The target is an ABM domain-containing protein from Cryptococcaceae.

Target sequence: MSFVKYVAFIAKEGKRQELLDLILQIRDEVLANEPGTKLFHVVVDPENGEIITWQHYENDQALEDRHNGKTHGLWLEKKGELVGSFVSRKLPFA

Starting nanobody, numbered sequentially along the chain: QVQLQESGGGLVQAGGSLRLSCTASGRASSLKDSGWFRQAPGKDREFVAAIPRSGKYTDNAGSVKGRFTISRDNAKNTVYLQMNSLKPEDTAVYYCAASDDYSDLDGGEVDYWGQGTQVTVSS

Every structure and every effect on binding described here is a computed prediction, not a measurement.

## Trial 1: Asparagine at 54

Is the binder better, worse or unchanged with S to N at position 54? It is predicted to be better, and this variant becomes the baseline, the design that later mutations build on.

In the binder's CDR2 loop, S54 hydrogen-bonds to target N68, and N54 does the same. The difference appears nearby, where binder Y57 now also rests against target H72. The longer side chain may keep the bond while letting the loop settle more snugly.

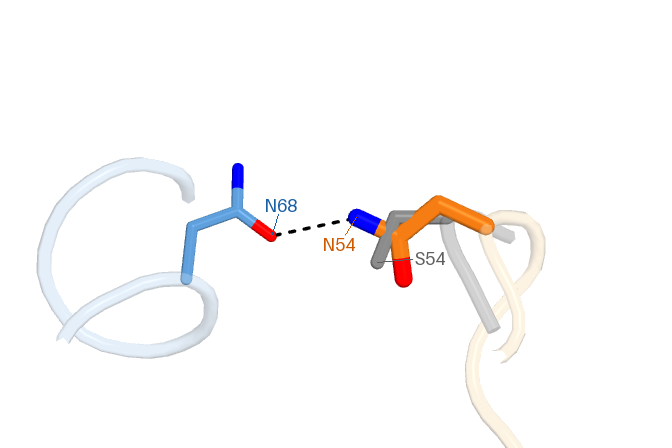
S to N at position 54, with the old side chain in gray, the new one in orange and target N68 in blue. Only one of the repeated predictions is pictured each time, with dashes for its possible hydrogen bonds; the text follows the consensus of the predictions, so the two can differ.

## Trial 2: Threonine at 57

Would Y to T at position 57 strengthen the binder's grip on the target? No, the predicted grip is far weaker, so Y57 stays.

This CDR2 tyrosine lies across target N68, G69, H72 and G73. Threonine touches only target L76, and binder K56 loses its hold on target N68 as well. A short, branched side chain probably cannot cover the same surface as the ring.

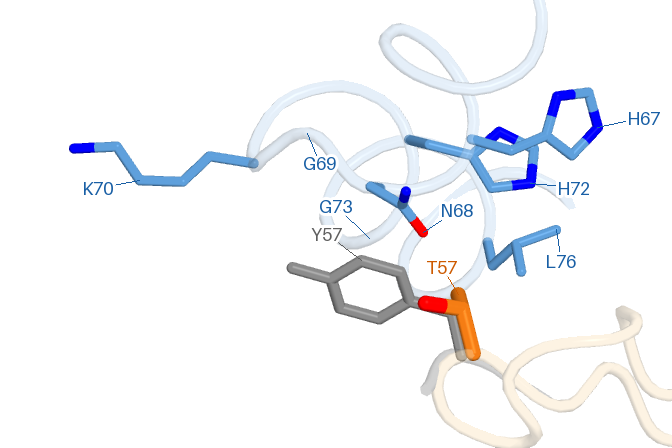
Y to T at position 57, beside target N68, G69, H72, G73 and L76.

## Trial 3: Tyrosine at 59

With D to Y at position 59, would the complex be more or less stable? Much less stable, the model predicts, and the mutation is dropped.

D59, also in CDR2, leans on target L76 and forms a salt bridge with target K79. The variant cannot be placed reliably on the target, so its contacts are unknown. Losing the negative charge and adding a bulky ring are both plausible causes.

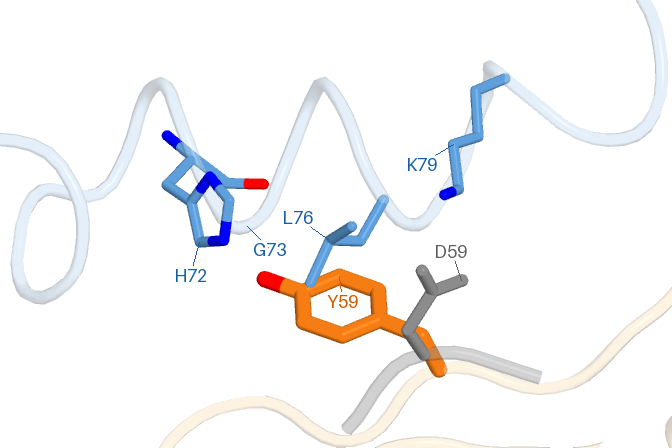
D to Y at position 59, overlaid on the baseline pose near target H72, G73, L76 and K79.

## Trial 4: Serine at 56

Does K to S at position 56 make the association less stable? Yes, it is predicted to be far less stable, and the baseline keeps its lysine.

From CDR2, K56 lies against target N68 and hydrogen-bonds to its backbone. With serine, no dependable binding arrangement emerges. Serine may be too short to reach that backbone, though the mutation also removes a charge and could alter the loop itself.

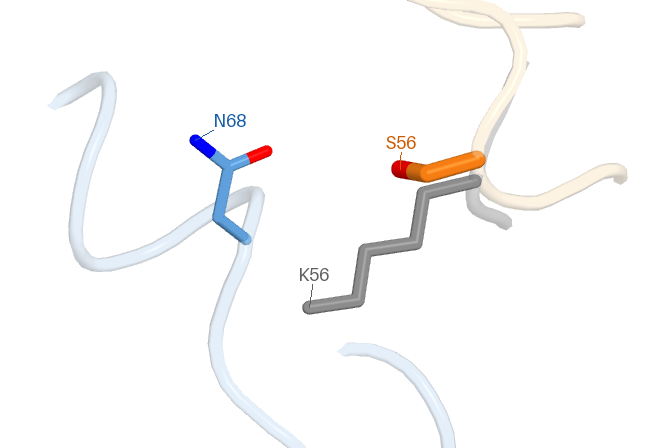
K to S at position 56, superimposed on the baseline pose beside target N68.

## Trial 5: Phenylalanine at 106

How does D to F at position 106 rate as a change to binding? Very harmful, according to the prediction, so it is left behind.

D106 sits in the binder's CDR3 loop, where it pairs with the charge of target K79 and touches target F86. An aromatic ring might seem a natural partner for that phenylalanine, but the model finds no convincing fit. This suggests that the salt bridge is worth more here than extra hydrophobic surface.

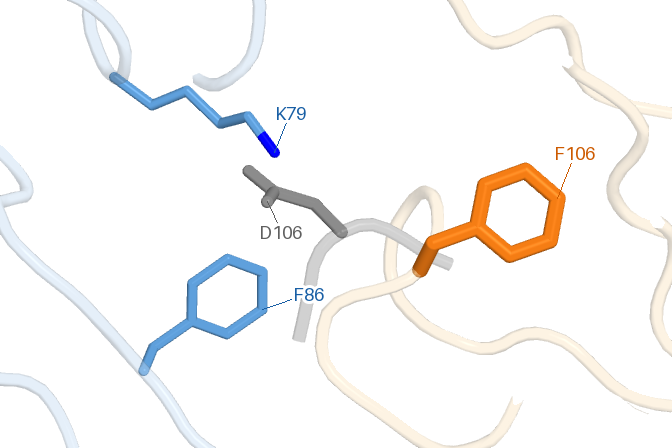
D to F at position 106, with target K79 and F86.

## Trial 6: Asparagine at 57

Does Y to N at position 57 improve complementarity with the target? No, predicted binding is about the same, and the baseline retains Y57.

The ring's packing against target N68, G69, H72 and G73 gives way to hydrogen bonds with the backbone of target H67 and G69. These may supply the compensation that threonine lacks. Binder K56 again lets go of target N68, this time at no net cost, so that loss alone seems not to explain trials 2 and 4.

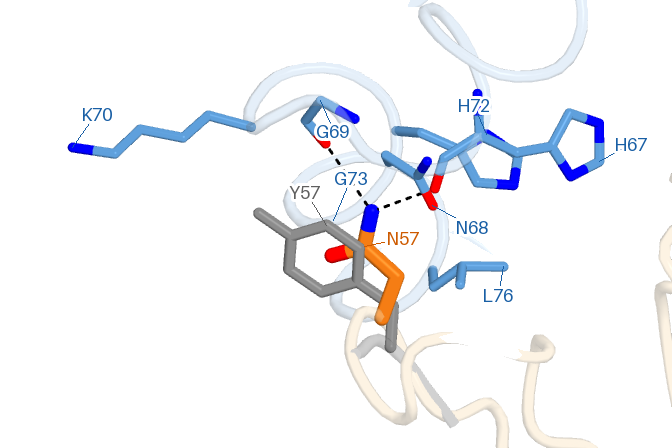
Y to N at position 57, among target H67, N68, G69, H72 and G73.

## Trial 7: Phenylalanine at 59

Is D to F at position 59 a win, a loss or a tie? It is a large predicted loss, and D59 remains.

The aspartate's salt bridge to target K79 is no longer possible, and the modelled complex is too uncertain to show whether the ring reaches target L76. Tyrosine and phenylalanine fare alike, pointing to a need for negative charge, small size or both.

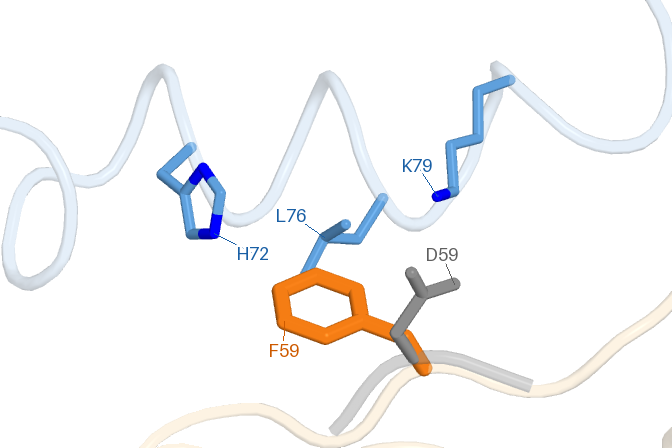
D to F at position 59, laid over the baseline pose with target H72, L76 and K79.

## Trial 8: Leucine at 54

Would N to L at position 54 tighten the binder's hold? No, it loosens the modelled hold, so N54 is kept.

Leucine is close to asparagine in size, but its side chain cannot hydrogen-bond. The bond to target N68 disappears, and no lasting contact replaces it. Since serine and asparagine both make that bond, a polar group seems to be what this spot calls for.

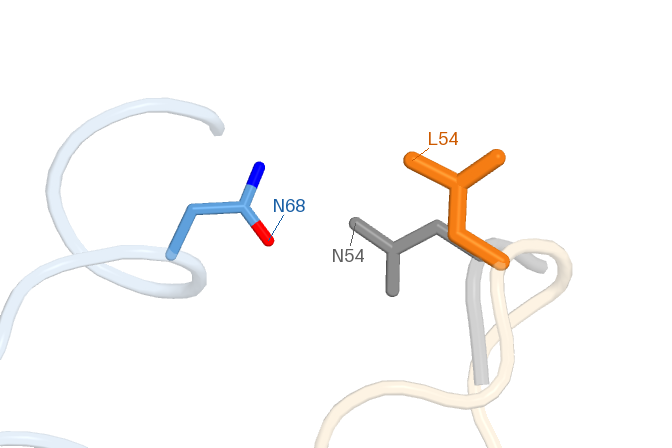
N to L at position 54, next to target N68.

## Trial 9: Aspartate at 109

If E to D at position 109 goes into the binder, is the complex more or less stable? It is predicted to be about equally stable, and the baseline keeps E109.

This CDR3 glutamate only grazes target S88 and R89. Aspartate brushes those residues along with target K5 and K90, without engaging any firmly. Exchanging one loosely placed acid for another probably changes little.

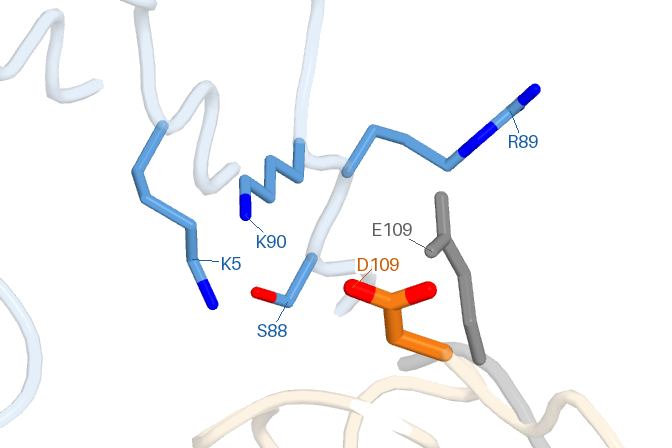
E to D at position 109, near target K5, S88, R89 and K90.

## Trial 10: Arginine at 57

Does Y to R at position 57 destabilize the association? Yes, the computed association is much less stable, and the mutation is discarded.

Tyrosine offers a flat ring to target N68, G69, H72 and G73, whereas the arginine variant has no trustworthy placement. A flexible, positively charged chain may be a poor substitute for either the ring's packing or asparagine's compact backbone bonds.

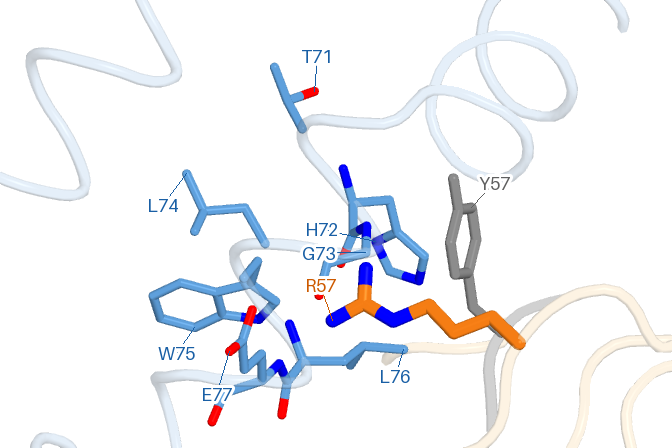
Y to R at position 57, overlaid on the baseline pose along target residues T71 to E77.

## Trial 11: Glutamate at 106

Is D to E at position 106 beneficial, harmful or neutral for binding? Beneficial, the model predicts, and E106 joins N54 in the baseline.

Glutamate preserves both the salt bridge with target K79 and the contact with target F86. Meanwhile, binder E109 gains a salt bridge to target K5 and settles against target S88 and R89. The extra methylene may give CDR3 enough slack to bring E109 in while holding the original charge pair. As in trial 1, the new contacts come from a neighbor of the mutated residue.

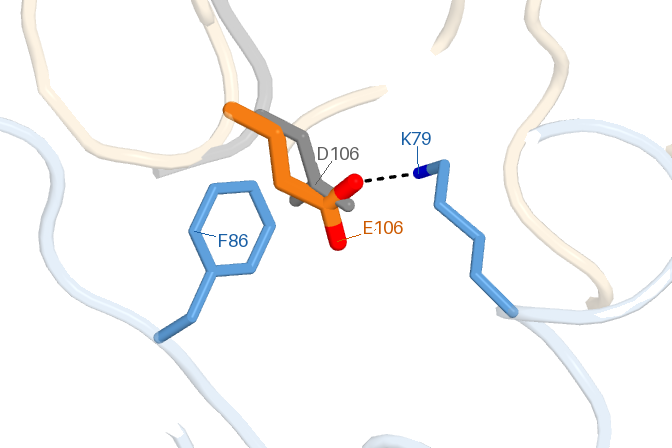
D to E at position 106, beside target K79 and F86.

## Trial 12: Phenylalanine at 102

Does Y to F at position 102 improve the fit at the interface? No, predicted binding worsens sharply, so Y102 stays.

This CDR3 tyrosine nestles against target L63, E64 and H67. Removing just its hydroxyl leaves the model unsure how the binder sits. Y102 hydrogen-bonds to target E64 in the starting design, hinting that the polar tip matters. That bond is not seen in the current baseline, however, so the contacts do not fully explain the drop.

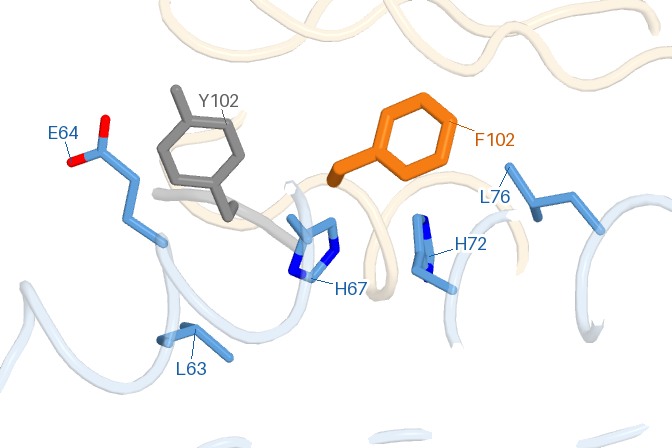
Y to F at position 102, superimposed on the baseline pose near target L63, E64 and H67.

## Trial 13: Arginine at 57, alongside E106

With E106 in place, is Y to R at position 57 better, worse or a tie? It is again predicted to be far worse, and the baseline stands.

Y57 now contacts target N68, H72 and G73, and arginine once more yields no reliable complex. The change in CDR3 apparently does nothing to relax what CDR2 needs here.

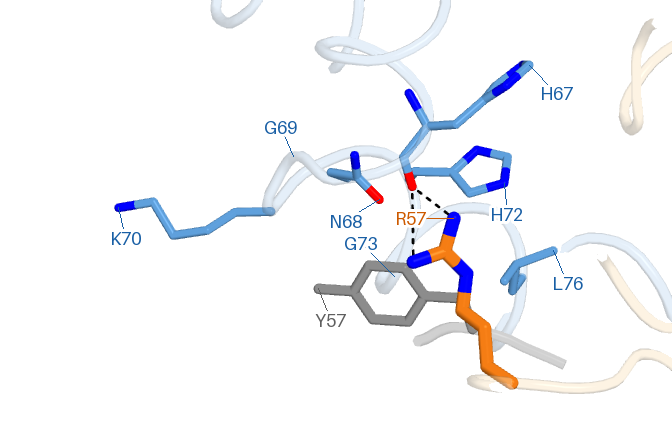
Y to R at position 57, with target N68, G69, H72 and G73.

## Trial 14: Tyrosine at 104

Would D to Y at position 104 give the binder a firmer grip? No, the expected grip is much weaker, and D104 is retained.

In CDR3, D104 forms a salt bridge with target K5, hydrogen-bonds to target S88 and sits against target F86 and S88. Tyrosine instead lies against target H67 and H72, hydrogen-bonding to the latter. Binder E109 also loses its links to target K5, S88 and R89. The new contacts on the target's helices seem a poor trade for those lost on its strands.

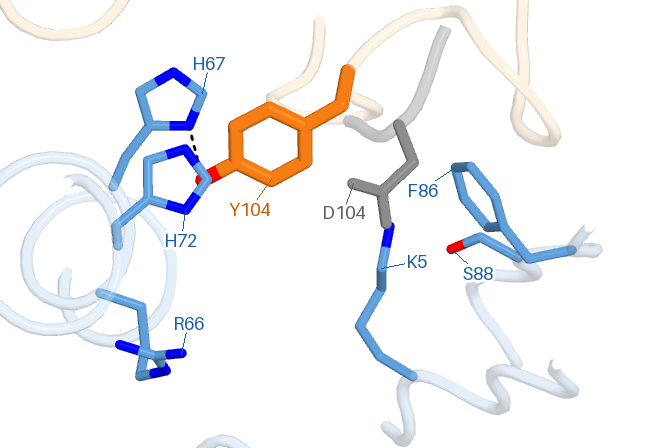
D to Y at position 104, among target K5, H67, H72, F86 and S88.

## Trial 15: Threonine at 104

Would the complex be more or less stable with D to T at position 104? Less stable in the model, so the baseline is unchanged.

Threonine still touches target F86 but gives up the salt bridge to target K5 and the contacts with target S88. The penalty is milder than with tyrosine. A small residue probably fits the space, while aspartate adds useful charge and hydrogen bonding.

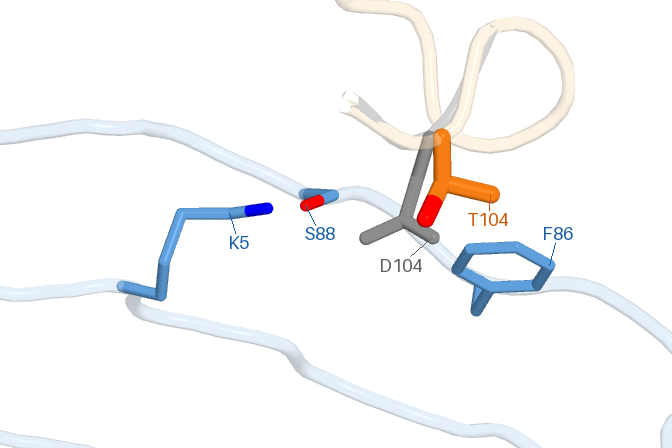
D to T at position 104, beside target K5, F86 and S88.

## Trial 16: Tryptophan at 102

Does Y to W at position 102 make the association less stable? Yes, by a wide predicted margin, and it is not carried forward.

Tyrosine's seat against target L63, E64 and H67 gives way to a complex that cannot be modelled with confidence. Tryptophan is bulkier and holds its polar group in a different place. Together with the phenylalanine result, this suggests that an aromatic ring alone is not enough.

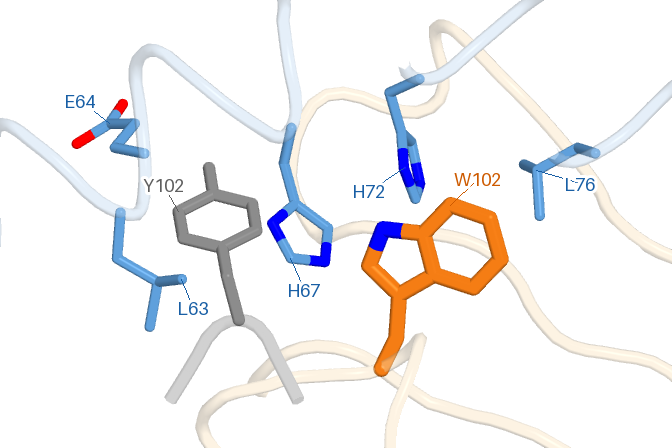
Y to W at position 102, laid over the baseline pose with target L63, E64 and H67.

## Trial 17: Asparagine at 102

How does Y to N at position 102 rate for binding? It is predicted to be harmful, and Y102 remains.

Asparagine keeps contact with target L63 and E64 but loses target H67. Elsewhere, binder K32 gains a salt bridge to target E64, and binder D101 is no longer close to the like charge of target D60. These shifts may cushion the loss, which is smaller than with either aromatic replacement. Tyrosine perhaps suits the site by combining reach with a polar end.

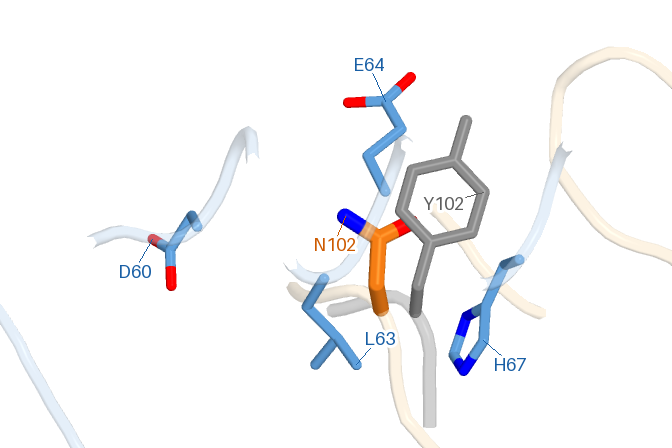
Y to N at position 102, near target D60, L63, E64 and H67.

## Trial 18: Serine at 57

Does Y to S at position 57 make the surfaces more complementary? No, computed binding is far worse, so the tyrosine stays.

Without the ring that covers target N68, H72 and G73, the binder finds no well-defined position. Serine, like threonine, is polar but may be too short to reproduce asparagine's backbone bonds.

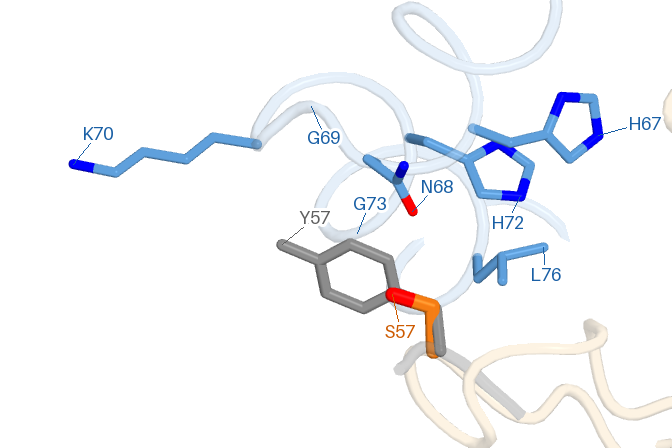
Y to S at position 57, overlaid on the baseline pose beside target H67, N68, G69, H72 and G73.

## Trial 19: Tyrosine at 101

Does D to Y at position 101 come out better, worse or level? Better, by the prediction, and Y101 enters the baseline.

D101 in CDR3 touches target K90 and forms a salt bridge with it, but also sits near the negative charge of target D60. Tyrosine gives up the bridge, stays against target K90 and adds packing with target L63. Relief from repulsion and the added packing probably outweigh the lost charge pair, though this trial cannot separate them.

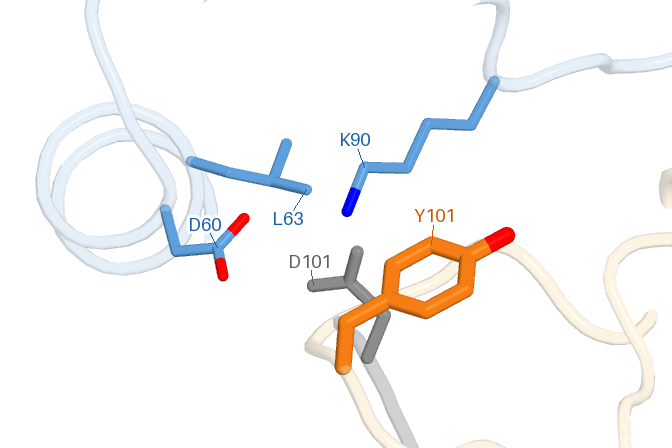
D to Y at position 101, with target D60, L63 and K90.

## What this target wants

The best design combines S to N at position 54, D to E at position 106 and D to Y at position 101. It is predicted to bind far better than the starting nanobody, with a confidently modelled interface.

Final sequence: QVQLQESGGGLVQAGGSLRLSCTASGRASSLKDSGWFRQAPGKDREFVAAIPRNGKYTDNAGSVKGRFTISRDNAKNTVYLQMNSLKPEDTAVYYCAASDYYSDLEGGEVDYWGQGTQVTVSS

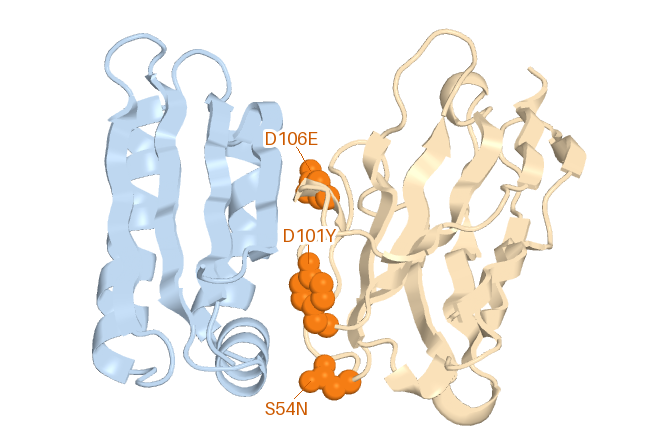
The whole final complex, with the target in pale blue, the binder in pale orange and the side chains that differ from the start as orange spheres.

In CDR2, the predictions favor hydrogen bonds to target N68 from asparagine at 54 and lysine at 56. Position 57 suits a tyrosine lying across target N68, H72 and G73, with backbone-bonding asparagine a roughly equal alternative on the baseline where it is tried. Position 59 suits an aspartate beside target L76 and K79.

In CDR3, they favor tyrosine at 101 against target L63 and K90, and tyrosine at 102 against target E64 and H67. Glutamate at 106 pairs with target K79, glutamate at 109 pairs with target K5, and binder G107 bonds backbone to backbone with target S88, although that glycine is never varied. Aspartate is the preferred residue among those tried at 104, even though only its contact with target F86 persists in the final model.

The predictions argue against aromatic rings in place of the acids at 59, 104 and 106, leucine at 54, serine at 56, and serine, threonine or arginine at 57. They also disfavor every replacement tried at 102, even phenylalanine. Overall, they favor keeping existing polar partnerships while adjusting side-chain length, and trading an acid for a ring where that acid sits near a like charge on the target.